Biochemist: The target is transcription elongation factor NusA from Actinomycetota, possibly a single domain of it.

Target sequence: MTSFRDPAYRDSIGSDRAFFSALFARRIPEVANGAIRVVDAVRDPGLYAKVAVAATVGGINAASTCIGQRGVRVHEVEALIPGERISVVNYDSDPAQYVVNALAVEIESADVVSTASRDIRVIVSVHNFATAIGRDARNVRLASDLTGWRIAICTARCTARRHIHPRFDSAAGVSVWETSTLSGRAARSSL

Starting binder: SEEKSEKLFTDLMELQEKFLGENGKKIGVKELKKRFKSILKKYNVKNWEKEFDKFLKFARSMQQ

A model of the two together, with the target as the first chain:
């Protein structure tokens, strides 16, 4: 069964943020009472979502609280939207840290390259490179959409000859034509 | 508004739970449609019929 064909009944009646805020509140008391806020959310409907959360009070790790021990809480939320997996991440006001959180893999370093063009470069190990990009570039694309930053994923030992990837830019990672019309922030903003 | 959309989704999720029977007596599809229409009218959502088809399909995918 392809969850892509399940109706996204909220497409015409509200934002993904509003939908996931309501969804989390059904199973997570701290979201229901406002101690944790859903800051933003992005998704490939029926497949995968990234949801950014923040605590409104001290002493709470927002993402850990929403995930629960061994993921029990986020799995209960996933049960409300069968076929869609949810990555819960902590919002951070520092854009480099927010991108690190959104990628949800071990990152060696992250740096703002340009605030004007909203470019961030992350360095990952060769071992983590494929996971950081994700199948069909989904992980880096959704992280870029969630944070609003263009993300270049590199390793410290990039050489083209050994396919230690020199860099990946989520906005330009496929083709110029496809990036400008179908993927990245342009595709997300049309929703 | 975002707050309006959150309340709309909250009402719809509560309605879905009644359809699935999680909070007591199950309601049927006719009653589900009636309540869905009422909720969408409450929040001034036009073209509710198309949205109901999506809502019903989603709710049925969760039935056991």
């Amino acid at each position: 069964m392809t969850s892509f064909r399940d109706p996204a009944y909220r497409d015409s009646i509200g934002s993904d943020r509003a939908f996931f805020s309501a969804l989390f509140a059904r199973r997570i008391p701290e979201v229901a009472n406002g101690a944790i806020r859903v800051v933003d959310a992005v998704r490939d409907p029926g497949l995968y979502a990234k949801v950014a959360v923040a605590a409104t009070v001290g002493g709470i790790n927002a993402a850990s609280t929403c995930i629960g021990q061994r993921g029990v809480r986020v799995h209960e939320v996933e049960a409300l939207i069968p076929g869609e997996r949810i990555s819960v991440v902590n919002y951070d006001s520092d854009p480099a840290q927010y991108v690190v959180n959104a990628l949800a893999v071990e990152i060696e370093s992250a740096d703002v390259v340009s605030t004007a063009s909203r470019d961030i470069r992350v360095i990952v190990s060769v071992h983590n490179f494929a996971t950081a990009i994700g199948r069909d570039a989904r992980n880096v694309r959704l992280a870029s959409d969630l944070t609003g930053w263009r993300i270049a994923i590199c390793t410290a030992r990039c050489t083209a000859r050994r396919h230690i990837h020199p860099r990946f830019d989520s906005a330009a990672g496929v083709s110029v034509w496809e990036t400008s019309t179908l993927s990245g922030r342009a595709a997300r903003s049309s929703l | 508004s975002e707050e309006k959309s959150e309340k709309l989704f909250t009402d719809l999720m509560e309605l879905q739970e009644k359809f699935l029977g999680e909070n007591g007596k199950k309601i049927g599809v006719k009653e589900l449609k009636k309540r869905f229409k009422s909720i969408l009218k409450k929040y001034n959502v036009k073209n509710w019929e198309k949205e109901f088809d999506k809502f019903l399909k989603f709710a049925r995918s969760m039935q056991q």

Structural biologist: All the structures and binding outcomes here are computed predictions, not measurements.

Biochemist: Characterise the binding outcome of F58→Q in the binder.

Structural biologist: Predicted binding is about unchanged. F58, in helix 3, only grazes the target's L80 and P82. Glutamine instead hydrogen-bonds to target S3 and the backbone of R5, with no apparent net benefit. The starting design stays as the reference, the best so far, on which each swap is made.

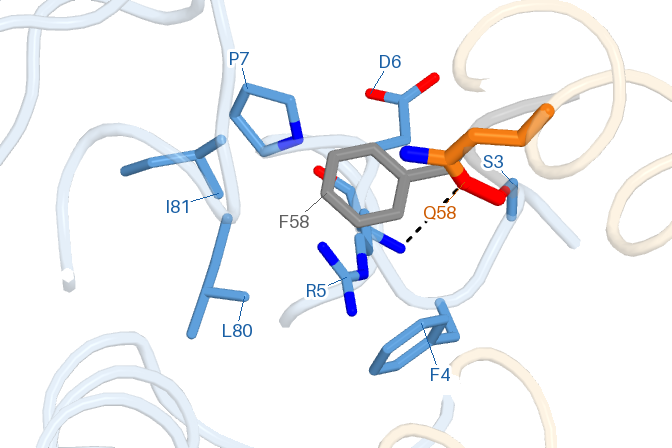
F58→Q near target S3, R5 and L80, with the old side chain gray, the new one orange and target residues blue. Only one of the repeated predictions is pictured each time, with dashes for its possible hydrogen bonds; the text goes by what most predictions agree on, which may be fewer bonds.

Biochemist: What is the net effect of E17→R?

Structural biologist: A large predicted loss, so E17 stays. This helix 1 glutamate forms salt bridges with the target's R26 and R27. With arginine there, the binder cannot be placed reliably, plausibly because a positive charge now faces positive neighbours.

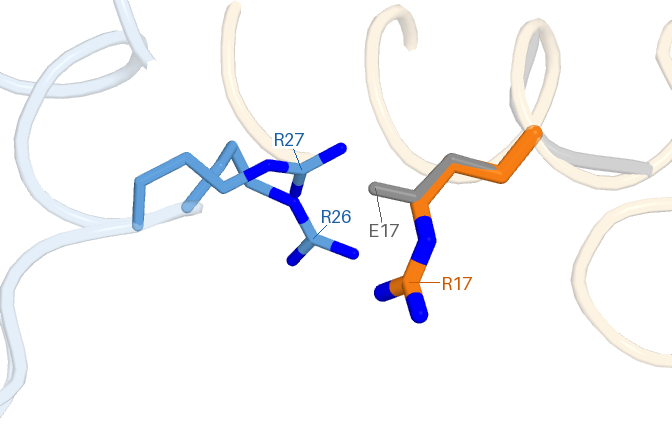
E17→R, laid onto the reference pose, beside target R26 and R27.

Biochemist: Does E17→I improve binding?

Structural biologist: No, it is predicted to be far worse, again without a dependable bound structure. Isoleucine brings no repulsion but cannot pair with the target's arginines either. Losing the negative charge would explain both results, and we keep the glutamate.

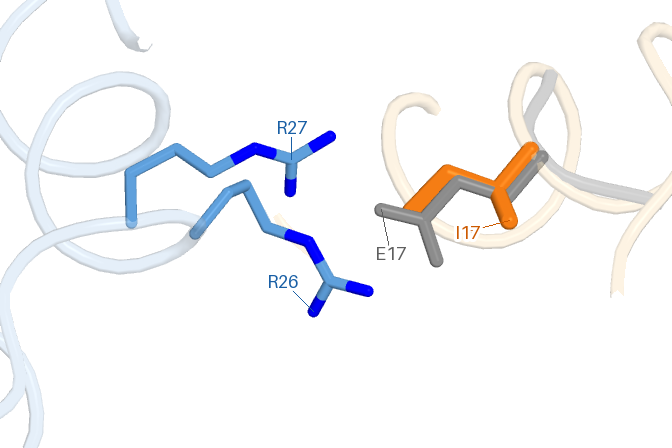
E17→I, laid onto the reference pose, beside target R26 and R27.

Biochemist: Compared with the reference, does the M13→F version bind better?

Structural biologist: Yes, predicted binding improves, and this becomes the reference. M13, in helix 1, rests against the target's F19, A22, L23 and R26. Phenylalanine keeps those contacts and reaches target F4, although binder F9 loses touch with target R10. A larger, rigid ring probably fills this mostly hydrophobic patch better.

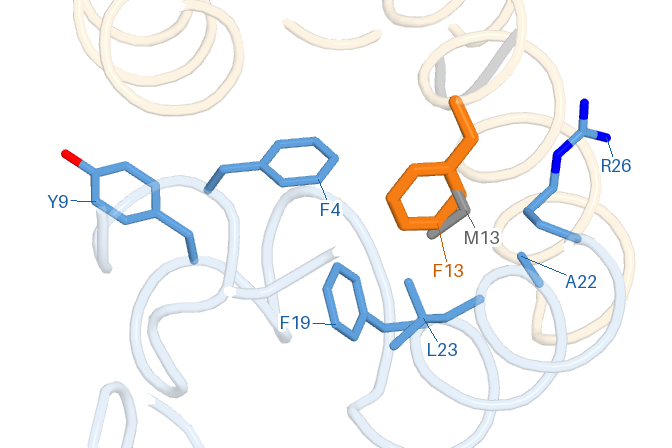
M13→F among target F4, F19, A22, L23 and R26.

Biochemist: How would you characterise F9→Y?

Structural biologist: Binding is impaired in the prediction, so F9 stays. Its ring, a turn before F13, lies against the target's F4, I13, G14, A18 and F19. Tyrosine gains target V176 and W177 but gives up F4 and I13. The added hydroxyl may keep the ring from settling in the same place.

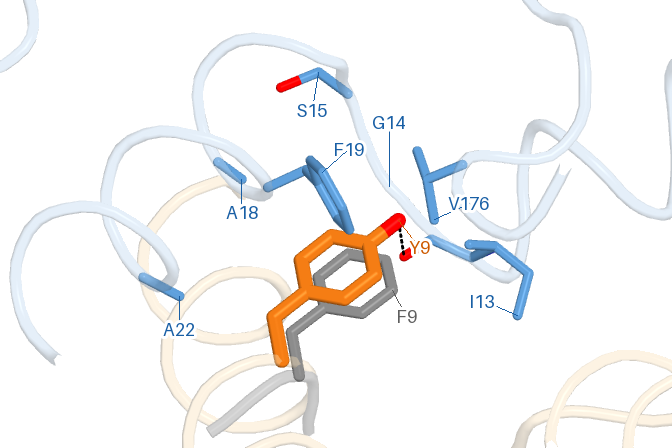
F9→Y near target I13, G14, A18, F19 and V176.

Biochemist: What is the net effect of F9→M?

Structural biologist: A net loss in predicted binding, and the swap is dropped. Methionine keeps target A18 and F19 and gains V176 and W177, but loses F4, I13 and G14. The binder repositions: its L12 and F13 meet target W177, its E51 hydrogen-bonds to target S175, and its E22 loses a salt bridge to target R27. Both replacements for F9 let go of target F4 and I13, suggesting that phenylalanine's shape matters.

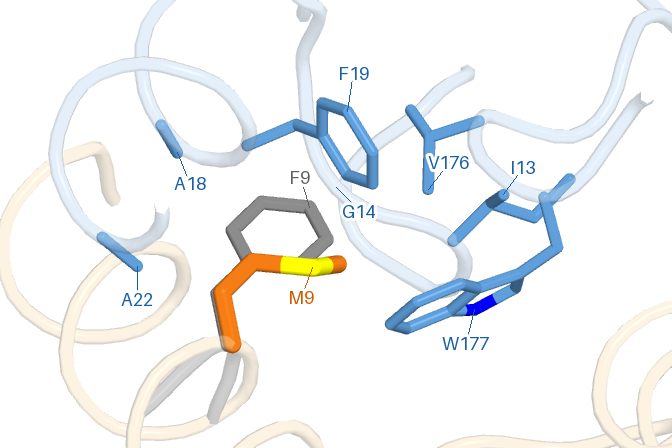
F9→M, with the old binder laid onto the new pose, near target I13, A18, F19, V176 and W177.

Biochemist: Does F13→Y improve binding?

Structural biologist: No, predicted binding is much worse, with no trustworthy pose, so F13 remains. The only addition is a hydroxyl, which is probably too polar or too cramped among the target's F4, F19 and L23.

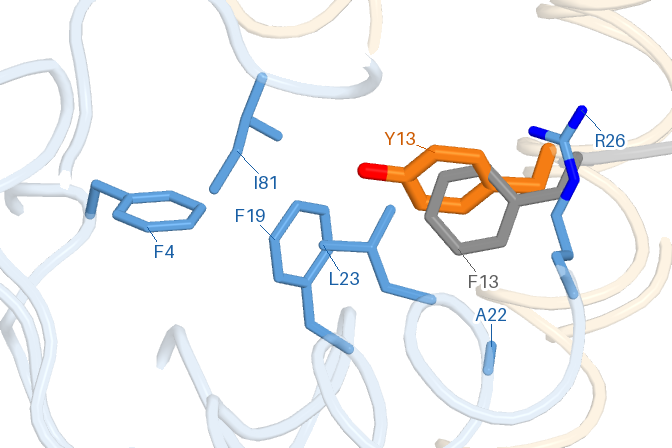
F13→Y near target F4, F19, A22, L23 and R26.

Biochemist: Against the reference, has binding improved with E6→Q?

Structural biologist: No, predicted binding has declined, and we keep E6. From helix 1, it makes a salt bridge to target R17 and a hydrogen bond to S21. Glutamine still touches target A18 and S21, and adds A22, but loses both polar interactions. Binder E2 gains a hydrogen bond to the target's A18 backbone, apparently too little to compensate.

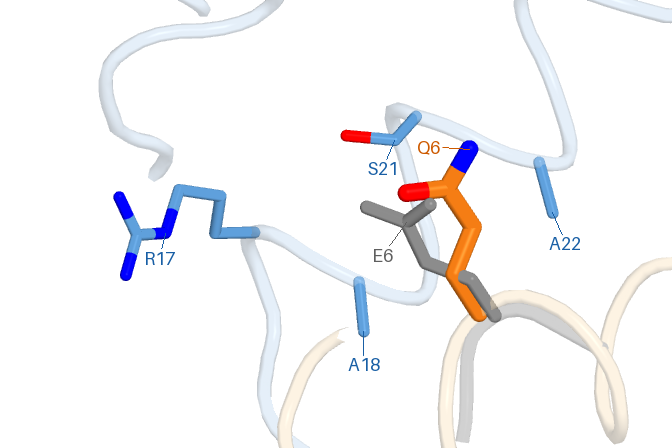
E6→Q beside target R17, A18, S21 and A22.

Biochemist: Characterise the outcome of F13→N.

Structural biologist: Severely impaired binding is predicted, and the binder's placement becomes uncertain. Small, polar asparagine is a poor cover for the patch around target F19 and L23. Taken with methionine and tyrosine, this suggests the site needs nonpolar bulk. F13 stays.

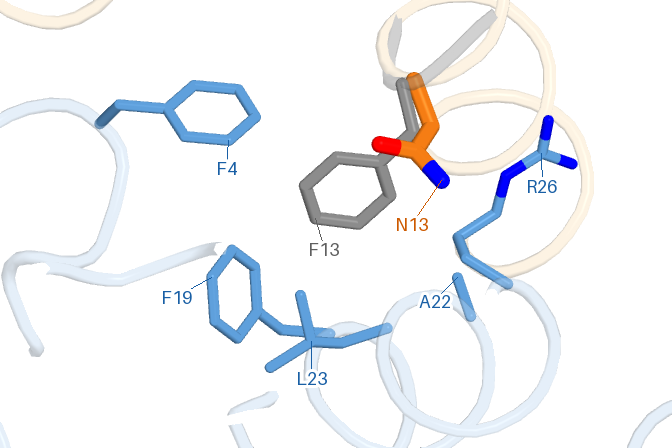
F13→N, laid onto the reference pose, near target F4, F19, A22, L23 and R26.

Biochemist: What is the net effect of L12→K?

Structural biologist: A large computed loss, with no reliable complex, so it is discarded. L12, in helix 1, only brushes target F4, which hardly explains so big a drop. Perhaps leucine supports the binder's own fold, or a charge is unwelcome beside the hydrophobic interface.

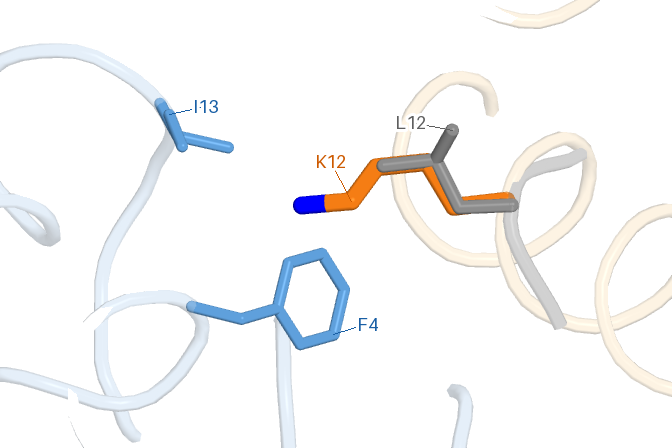
L12→K, laid onto the reference pose, near target F4 and I13.

Biochemist: Does L12→D improve binding?

Structural biologist: No, the prediction is far worse here too, and the binding mode is unresolved. Either charge does harm in place of the leucine near target F4, which points to a need for nonpolar character. Aspartate is also a poor helix former. L12 stays.

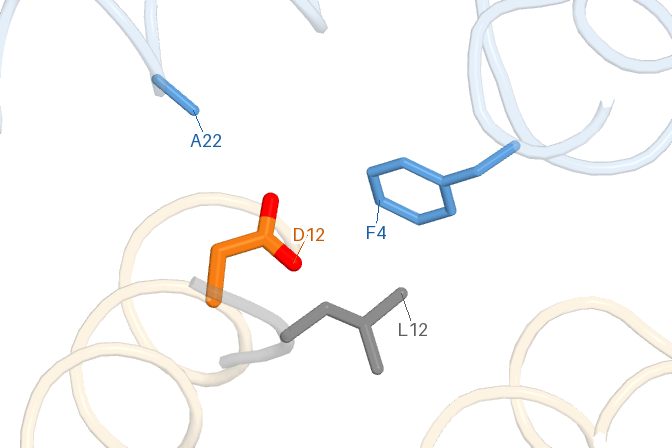
L12→D, laid onto the reference pose, near target F4 and A22.

Biochemist: Does the E14→D version bind better than the reference?

Structural biologist: Yes, predicted binding has improved, and it becomes the reference. Both acids form a salt bridge from helix 1 to target R26, but aspartate is shorter, and the binder settles differently. Its F9 gains target V176 and W177, and its L12 also meets W177, while its E22 loses the bridge to target R27. The benefit may come from that added hydrophobic contact.

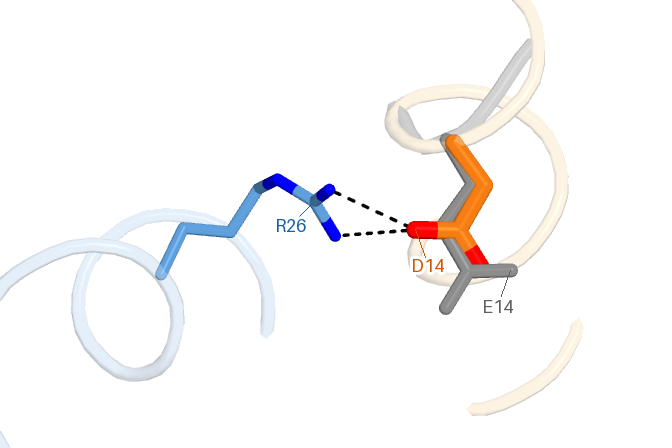
E14→D, with the old binder laid onto the new pose, beside target R26.

Biochemist: How would you characterise L12→Y?

Structural biologist: Predicted binding is greatly impaired, so we keep leucine. L12 now sits against target W177, whereas tyrosine touches target I13 instead. Binder F9 and F13 also lose W177, and F9 loses V176. With lysine and aspartate in mind, I infer that this position suits a compact, nonpolar side chain.

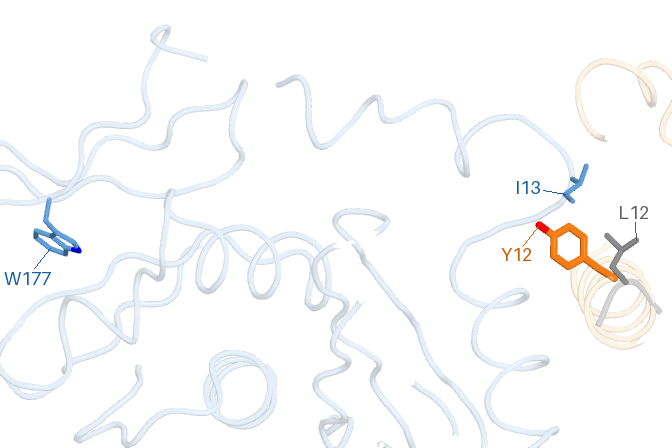
L12→Y near target I13 and W177.

Biochemist: What is the net effect of E2→D?

Structural biologist: A net gain in predicted binding, and it joins the reference. At the start of helix 1, either acid hydrogen-bonds to target S15 and forms a salt bridge with R17, so the local contacts don't explain it. Elsewhere, binder S5 regains a hydrogen bond to the target's I13 backbone, binder E51 meets I13, and binder F58 meets target P82. The shorter side chain may let the binder sit more snugly.

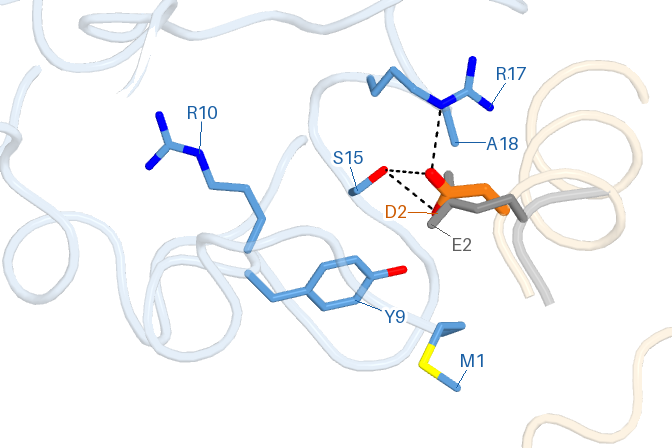
E2→D near target S15, R17 and A18.

Biochemist: Does E51→Q improve binding?

Structural biologist: No, it is predicted to make binding worse, and E51 stays. This helix 3 glutamate touches target I13 and lies near the negative D11, so removing its charge might seem helpful. Glutamine keeps I13, but the binder moves. Its S5 loses the hydrogen bond to I13, and its K54 and F58 lose target S175 and P82, respectively. Those losses may outweigh any relief from repulsion.

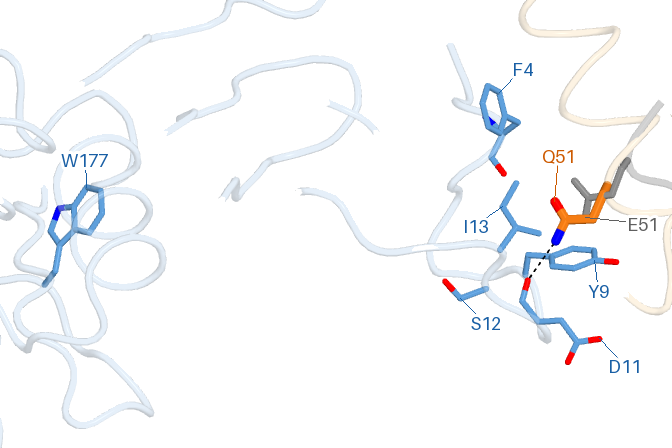
E51→Q near target D11, S12 and I13.

Biochemist: Compared with the reference, has binding improved with F55→L?

Structural biologist: No, predicted binding has declined sharply, so F55 is kept. Its ring, in helix 3, lies against target W177, whereas leucine contacts target F4. In the altered pose, binder L12 and F13 meet F4 too, while F9 and L12 lose W177 and F9 loses V176. The aromatic ring probably helps hold the cluster around that tryptophan together.

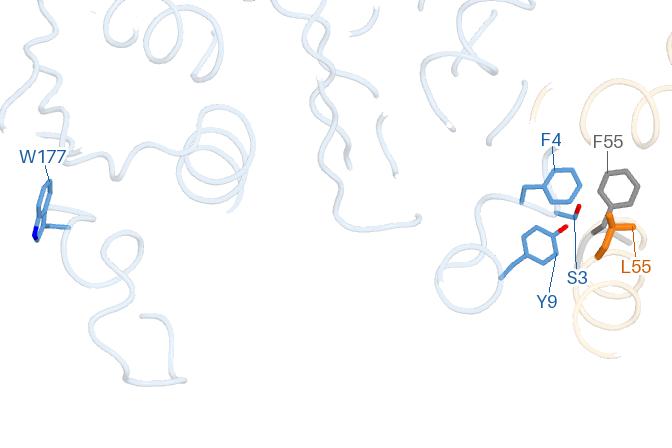
F55→L near target F4 and W177.

Biochemist: Which design comes out best overall?

Structural biologist: The one carrying E2→D/M13→F/E14→D. It is predicted to bind far better than the starting design, with a confidently modelled interface.

Final binder: SDEKSEKLFTDLFDLQEKFLGENGKKIGVKELKKRFKSILKKYNVKNWEKEFDKFLKFARSMQQ

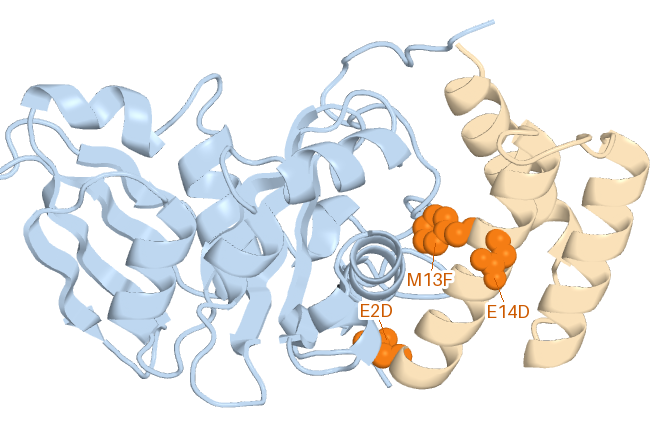
The whole final complex, with the target pale blue, the binder pale orange and the side chains that differ from the start as orange spheres.

Biochemist: What does this target want from a binder?

Structural biologist: The predictions favor a hydrophobic centre flanked by acids. Phenylalanines at binder positions 9 and 13 cover the target's surface around I13, A18, F19 and L23, and join binder L12 and F55 around target W177. Binder F58 and M62 extend the contact to target I81 and P82, though position 58 tolerated glutamine in the starting design.

On the flanks, binder D2 and E6 pair with target R17, and binder D14 and E17 with target R26. The shorter aspartate is favored at positions 2 and 14, and glutamate over glutamine at 6 and 51.

The predictions argue against removing the negative charge at 17, adding a hydroxyl at 9 or 13, putting methionine at 9 or a small polar residue at 13, placing a charge or a tyrosine at 12, and trading the ring at 55 for leucine.